The target was a DUF1330 domain-containing protein from Mycobacteriaceae, and the starting design was an 86-residue helical minibinder.

Target sequence: MTELPDISGALNDFPADAPVQMVNLLKFKEPDGLDSYLQYGAGVAPLLERAGAKVRYGGSMPAVLLGEEAKPWWDVILIVEYPTPAAFLEMVTSEEYAAVHVHRAAALERGELIATSNWPLTA

Starting binder sequence: SREELIRLAAEAFRLLIRTLRDIGDRRNAAFAEEVFSRFEKRKNVPSAIWFLSLSGVMLSDINTPVFRRFRRVLERLIREYERSQQ

Predicted structure:
Amino acid sequence: MTELPDISGALNDFPADAPVQMVNLLKFKEPDGLDSYLQYGAGVAPLLERAGAKVRYGGSMPAVLLGEEAKPWWDVILIVEYPTPAAFLEMVTSEEYAAVHVHRAAALERGELIATSNWPLTA
Amino acid sequence: SREELIRLAAEAFRLLIRTLRDIGDRRNAAFAEEVFSRFEKRKNVPSAIWFLSLSGVMLSDINTPVFRRFRRVLERLIREYERSQQ
């Protein structure tokens, strides 16, 4: 994991009563990082359900169509929506999450967790 | 039994891969083949269920006979896994 800002502080700028979308950009360690991440996925799934979170998008095998790199640095993108920033914080600070997070940490050569909000467009 | 869970997971993987090939998604078919290869070696059923379930959600717009069979096999796998945990 690269160095992150204070998660709680960074989320204070997001609307407290609106969903937050967490963009996960993931590069797996060779040779077994993907196995570890799949184990993390199995372990975290009930915690996501309890938090009210939804995986909105999963993508793999990326190709660069416009850019200077032949391919992106990451292998997989996952976008997980939490109903509020507080739901995310409660999950990630829980003892149950700490128990499964070791598998995520073991899986990643490089990872970024980026919070976003819905773009407020109207018809 | 564990043997039944492994058999169901393997069947679900094959149906998923066939679905991806049928719709022309060669890159994700290759990715699913890699995950299936890891499952064959390690036989980690909870990890397989997670990947297969996520794939089912991501492909929810697909309504081919092969994919409908995938969903039925996955549903059976999940039920059998839950029973084995009691």

The site on the target comprised a helical stretch from Leu34 to Ala45, a neighboring strand from Val55 to Ser60, and the loop that follows. The binder faced it with helices 2 and 3. All structures and binding changes described here were computed, not measured. Each step mutated the working design, meaning the best one so far.

## Step 1: M58Y

Met58, on binder helix 3, packed against target Val55 and Tyr57. The M58Y variant was predicted to lose affinity. It yielded no reliable pose; the rigid ring may have been too bulky beside the strand.

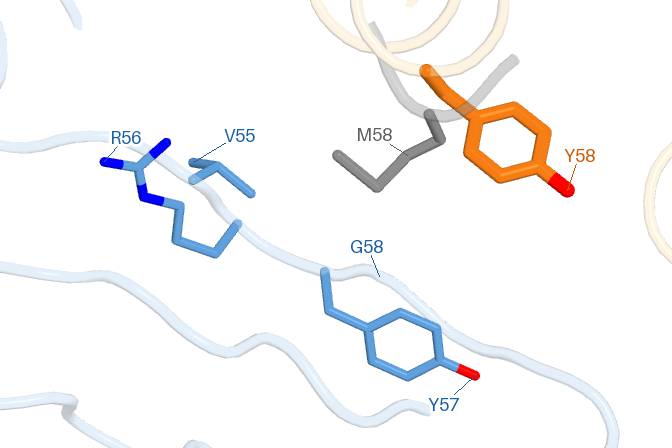
M58Y near target Val55 to Gly58, with the old side chain gray, the new one orange and target residues blue. These views use one predicted model apiece and draw its polar contacts as dashes; the discussion ignores those that don't recur across predictions.

## Step 2: R38A

Arg38, on binder helix 2, formed a salt bridge with target Asp35, hydrogen-bonded to the Pro31 backbone and packed against Leu34 and Asp35. Carrying R38A, the binder formed a weaker predicted interaction. Its placement was uncertain, and alanine presumably offered too little surface to replace those contacts.

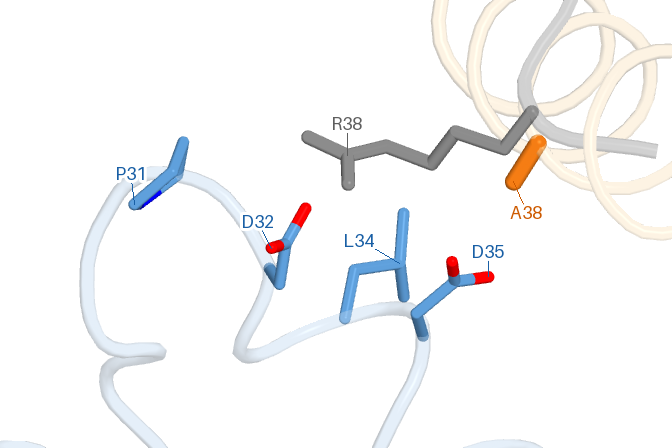
R38A with target Pro31, Asp32, Leu34 and Asp35.

## Step 3: I62V

Ile62, in a binder loop, had no persistent contact with the target. The I62V binder was a comparable predicted hit to the working design and was not kept. Valine also stayed clear of the target, which probably explained the indifference.

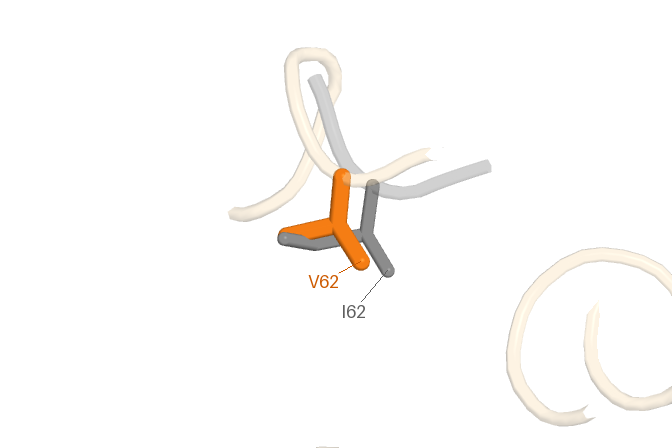
I62V, with no target residue near enough to draw.

## Step 4: V35M

Binder Val35, on helix 2, rested against target Leu38. Compared with the working design, V35M showed a large loss of predicted affinity. No dependable pose emerged, suggesting that the longer chain crowded a space suited to valine.

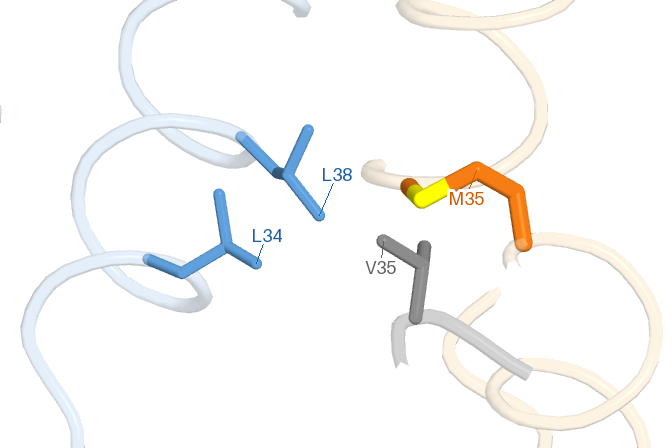
V35M with target Leu34 and Leu38.

## Step 5: R38K

R38K shortened the binder side chain that paired with target Asp35 and reached the Pro31 backbone. The variant lost predicted affinity and could not be placed reliably. Positive charge alone was apparently insufficient here.

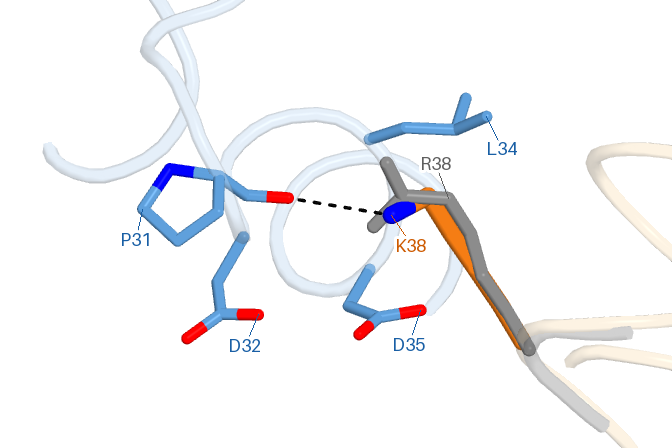
R38K with target Pro31, Asp32, Leu34 and Asp35.

## Step 6: M58Q

M58Q put an amide in place of the binder methionine lying against target Val55 and Tyr57. The modelled interaction was stronger, and the variant became the working design. Gln58 gave up Val55 but still packed on Tyr57 and hydrogen-bonded to the backbone of target Gly58. Similar reach combined with a polar tip likely suited this exposed strand backbone.

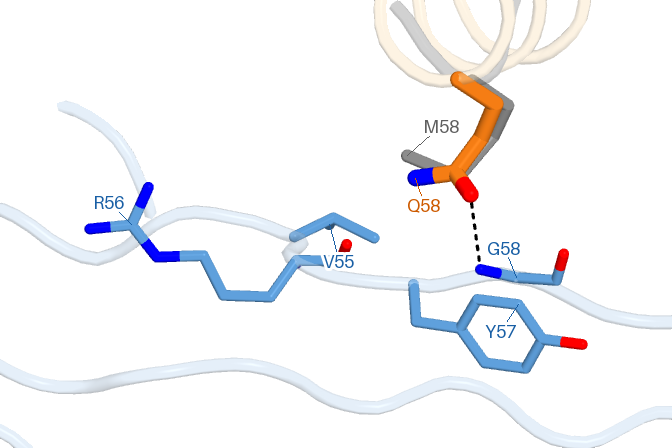
M58Q with target Val55 to Gly58.

## Step 7: R42K

Binder Arg42, on helix 2, formed salt bridges with target Asp32 and Asp35. The R42K binder was a comparable predicted hit, leaving the working design unchanged. Lysine packed and paired with Asp35, so either cation seemed adequate for this acidic patch.

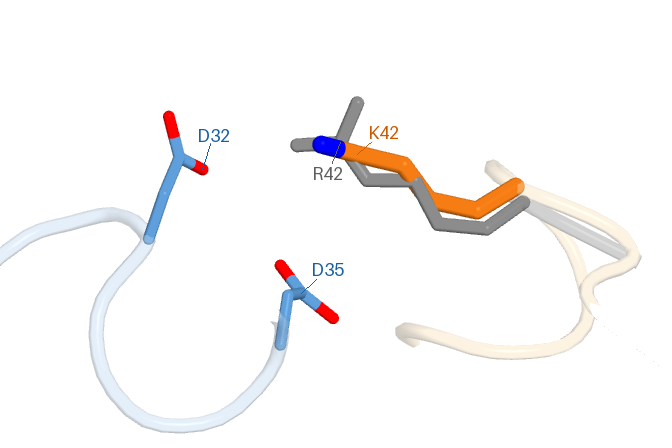
R42K with target Asp32 and Asp35.

## Step 8: F31M

Binder Phe31, on helix 2, packed against target Leu34 and Ser60. Relative to the working design, F31M showed a large loss of computed affinity. The pose became uncertain, perhaps because a flexible chain could not fill the space as a flat ring did.

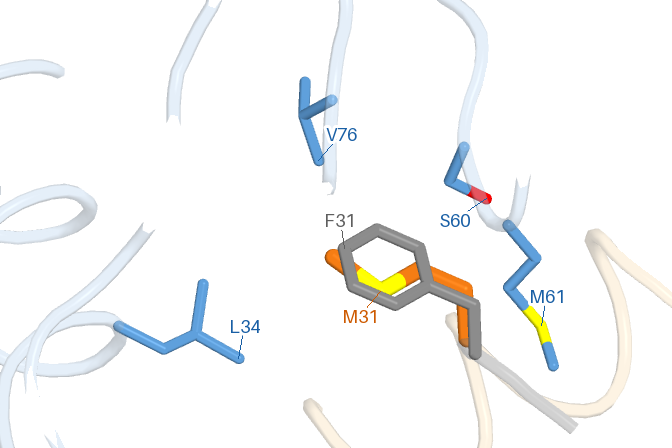
F31M with target Leu34, Ser60, Met61 and Val76.

## Step 9: R27V

Binder Arg27, on helix 2, packed on target Met61 and hydrogen-bonded to the backbone of Met61 and Pro62. The R27V variant was predicted to lose affinity. Valine still touched Met61, but the hydrogen bonds disappeared, as did the packing of binder Gln58 on target Tyr57. The target loop seemed to favor a long hydrogen-bond donor.

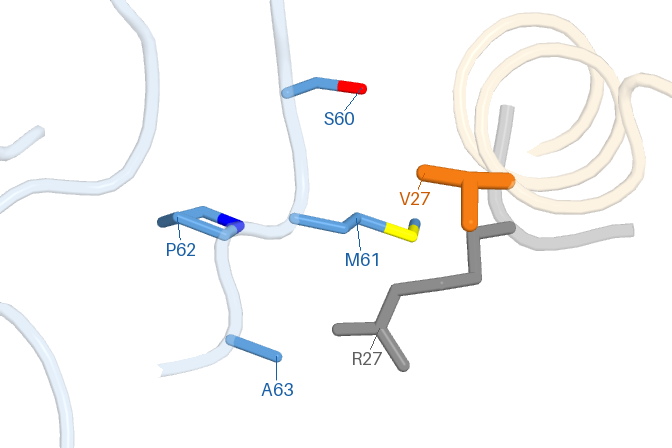
R27V with target Ser60 to Ala63.

## Step 10: N28D, Q58N and E80R

Binder Asn28 hydrogen-bonded to target Ser60, Gln58 engaged target Tyr57 and Gly58, and Glu80, on helix 4, had no lasting target contact. Carrying N28D, Q58N and E80R, the binder formed a weaker predicted interaction. Asp28 and Asn58 preserved the hydrogen bonds and Arg80 remained off the interface, but the shorter Asn58 no longer packed on Tyr57. That loss may have contributed, although no mutation was tested alone.

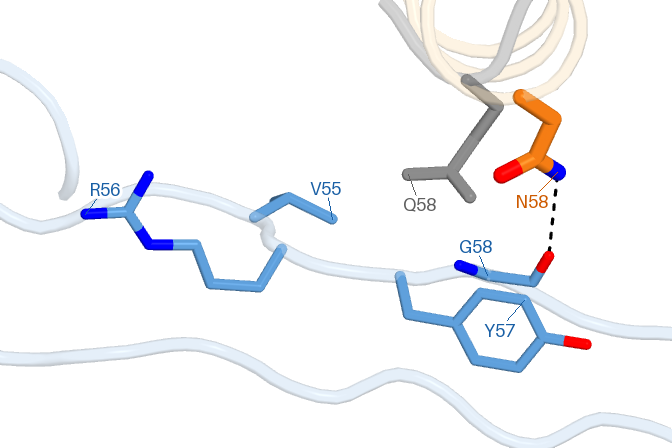
Q58N with target Val55 to Gly58.

## Step 11: R38Q

R38Q placed a neutral amide where the binder's arginine had met target Pro31, Leu34 and Asp35. This binder was a much weaker predicted hit, with no trustworthy pose. Glutamine probably supplied neither arginine's polar network nor a good nonpolar surface in exchange.

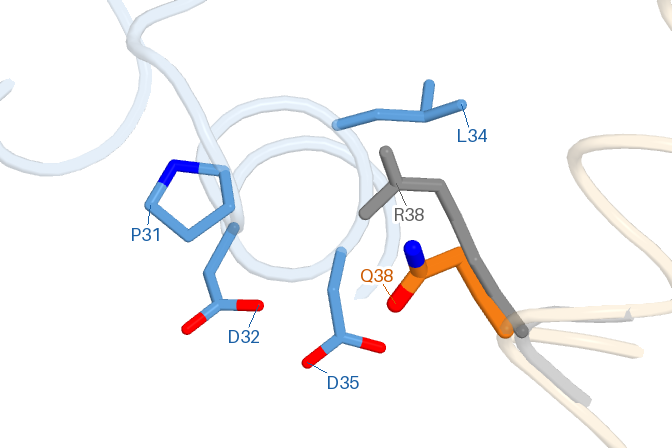
R38Q with target Pro31, Asp32, Leu34 and Asp35.

## Step 12: R38V, R42K and Q58L

Binder Arg38 and Arg42 engaged the acidic patch around target Asp35, while Gln58 contacted target Tyr57 and Gly58. With R38V, R42K and Q58L, the binder showed a large gain in predicted affinity and became the working design.

Val38 packed on target Leu34, Asp35 and Leu38, Lys42 on Asp35, and Leu58 on Tyr57, all without the former salt bridges or hydrogen bonds. Elsewhere, binder Phe31 gained target Phe28 and Val76, and Asn28 gained a hydrogen bond to the Ser60 backbone, while binder Ser47 lost its bond to the Leu38 backbone. Compact nonpolar side chains may have let helix 2 seat more closely. R42K alone had made little difference, but no single mutation could be credited.

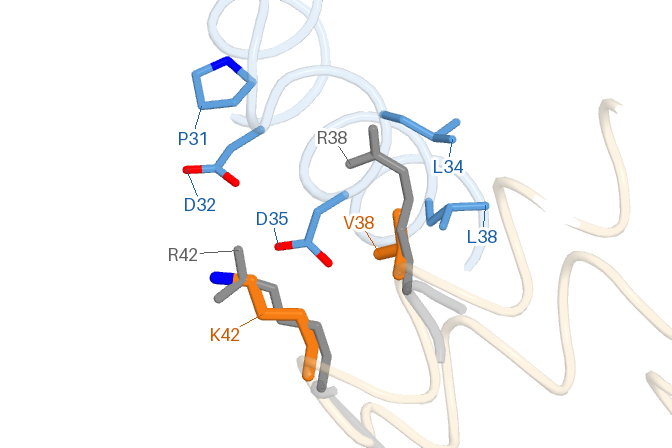
R38V and R42K with target Pro31, Asp32, Leu34, Asp35 and Leu38.

## Step 13: W50F

Binder Trp50, on helix 3, packed against target Tyr37, Leu38, Gly41 and Ala42 and hydrogen-bonded to the Gly41 backbone. The W50F variant lost much of its predicted affinity. Phenylalanine missed Tyr37 and the hydrogen bond, and binder Asn28, Phe31 and Val35 also lost contacts. Both the indole's size and its NH probably mattered.

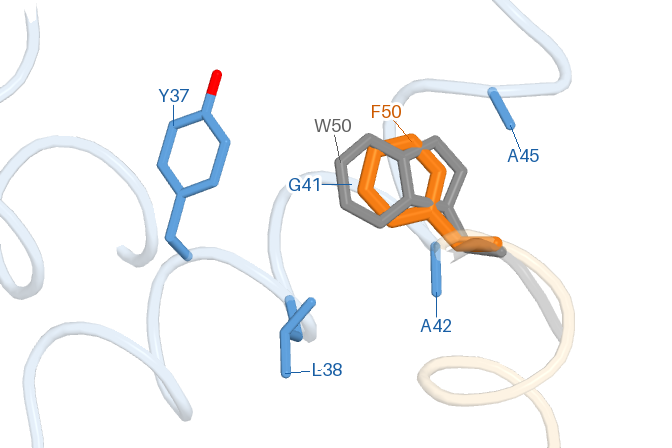
W50F with target Tyr37, Leu38, Gly41, Ala42 and Ala45.

## Step 14: R27L

Binder Arg27 packed on target Met61 and hydrogen-bonded to its backbone. Carrying R27L, the binder formed a weaker modelled interaction. Leucine retained only the packing, and binder Asn28 lost its bond to the target Ser60 backbone. As with valine, nonpolar contact seemed a poor substitute for hydrogen bonding.

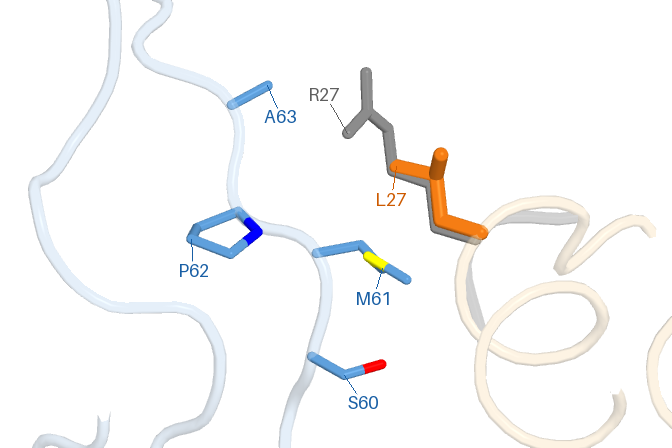
R27L with target Ser60 to Ala63.

## Step 15: F31Q

Binder Phe31 now sat among target Phe28, Leu34, Ser60 and Val76. The F31Q binder was a far weaker predicted hit and had no reliable placement. Together with F31M, this suggested that the largely nonpolar pocket preferred an aromatic ring to a flexible chain.

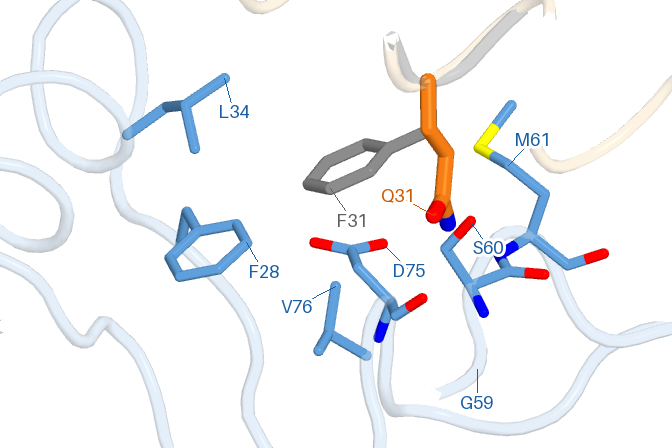
F31Q laid onto the earlier design's pose, near target Phe28, Leu34, Ser60 and Val76.

## Step 16: K41R, K42R and L58Q

Binder Lys41 grazed target Asp32, Lys42 packed on Asp35, and Leu58 packed on Tyr57. Against the working design, the binder with K41R, K42R and L58Q showed a large loss of predicted affinity. Arg41 remained marginal, Arg42 formed a salt bridge with Asp35, and Gln58 and binder Ser47 regained their backbone hydrogen bonds. However, binder Asn28, Phe31 and Val35 lost contacts with the target Ser60 backbone, Phe28 and Leu34, respectively. The added polar bonds may have cost helix 2 its close fit. Val38 was still present, so it did not secure the earlier gain regardless of context.

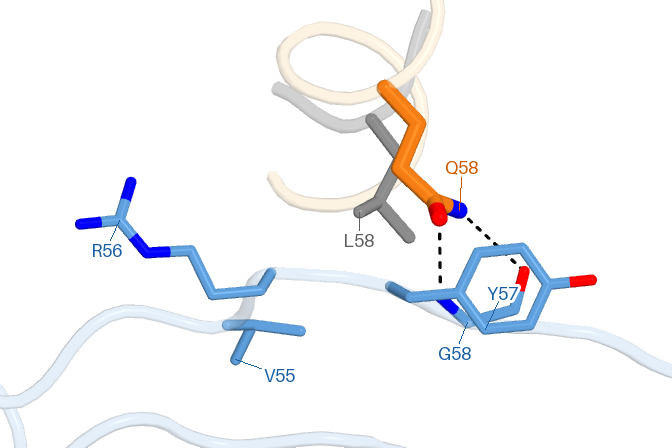
L58Q with target Val55 to Gly58.

## Step 17: N28Y

Binder Asn28 hydrogen-bonded to both the side chain and the backbone of target Ser60. The N28Y variant was predicted to lose affinity sharply. Tyrosine made no stable target contact, and binder Phe31 and Val35 lost target Phe28 and Leu34, respectively. The ring was probably too large for this close polar pairing.

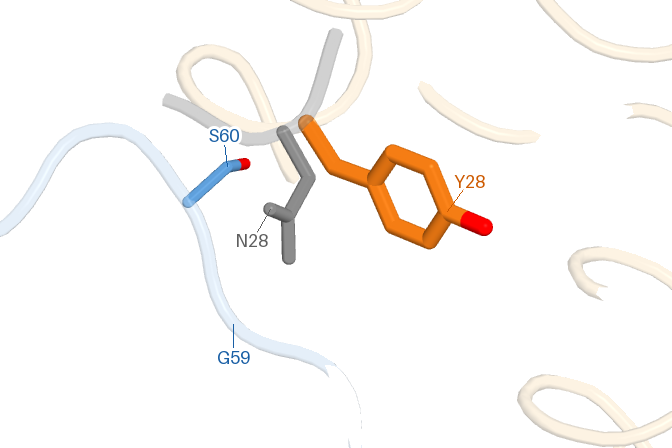
N28Y with target Gly59 and Ser60.

## Step 18: V57S

Binder Val57, on helix 3, made no consistent contact with the target. Carrying V57S, the binder formed a stronger predicted interaction and became the working design. Serine made no consistent contact either, so the interface did not explain the gain.

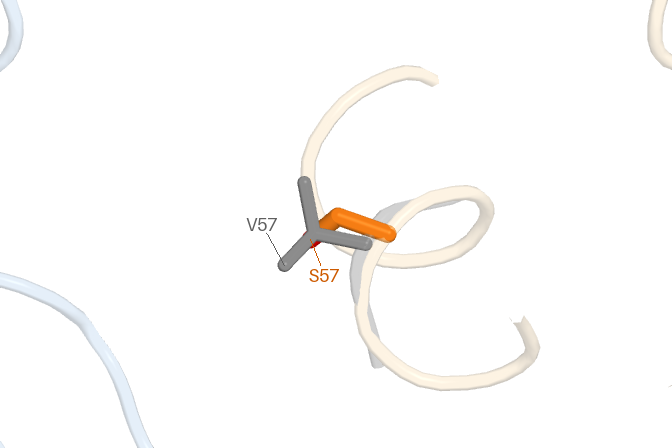
V57S, with no target residue near enough to draw.

## Step 19: R27W, K42Y and P46W

Binder Arg27 engaged target Met61 to Ala63, Lys42 paired with Asp32 and packed on Asp35, and Pro46 only brushed Ala42. The binder with R27W, K42Y and P46W was a far weaker predicted hit. No credible pose was obtained. Added bulk and lost polar contacts were both plausible causes, and the mutations could not be separated.

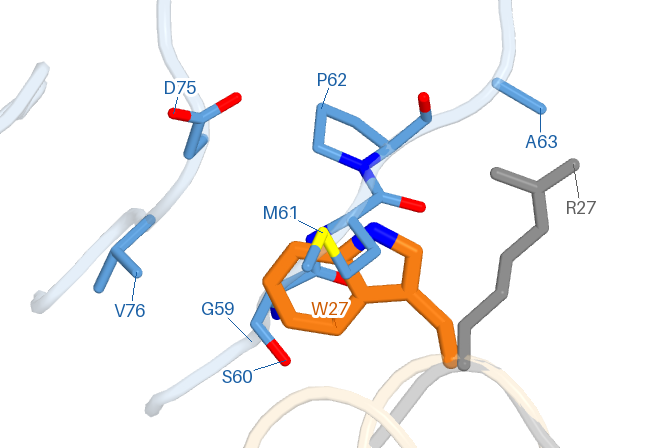
R27W laid onto the earlier design's pose, near target Gly59 to Ala63, Asp75 and Val76.

## Final design and target preferences

The best design came from step 18 and differed from the start by R38V, R42K, V57S and M58L. Its predicted binding was far stronger than that of the starting design, and its interface was modelled with confidence.

Final binder sequence: SREELIRLAAEAFRLLIRTLRDIGDRRNAAFAEEVFSVFEKKKNVPSAIWFLSLSGSLLSDINTPVFRRFRRVLERLIREYERSQQ

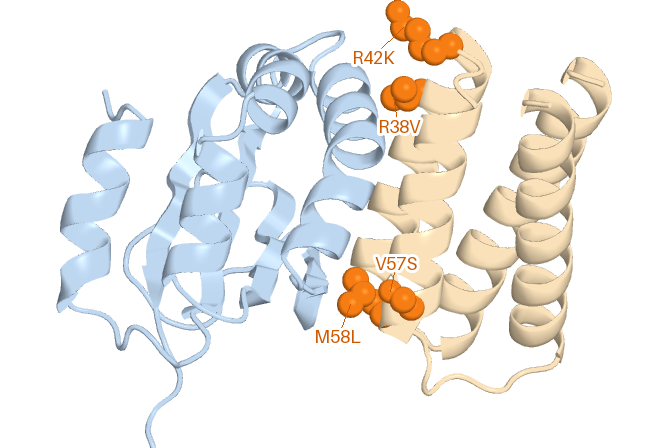
The final complex, with the target pale blue, the binder pale orange and side chains that differ from the start as orange spheres.

The predictions favored a closely fitted nonpolar core. Binder Phe31 filled the pocket formed by target Phe28, Leu34 and Val76, Trp50 lay along the target helix and bonded to the Gly41 backbone, and compact Val35 covered Leu34 and Leu38. Binder Phe51 and Leu54 added packing on target Leu38 and Val55 but were never varied. Valine at binder position 38 and leucine at 58 were favored in combination, although glutamine at 58 had improved on methionine.

At the rim, the predictions favored binder Arg27 for the target loop backbone, a small hydrogen-bonding residue such as Asn28 for target Ser60, and a cation at 42, lysine in the best design, for target Asp32 and Asp35. Serine at binder position 57 helped for reasons that remained unclear. The predictions disfavored bulkier residues at binder positions 28 and 35, tyrosine at 58, flexible chains at 31, a smaller ring at 50, nonpolar residues at 27, and alanine, lysine or glutamine at 38.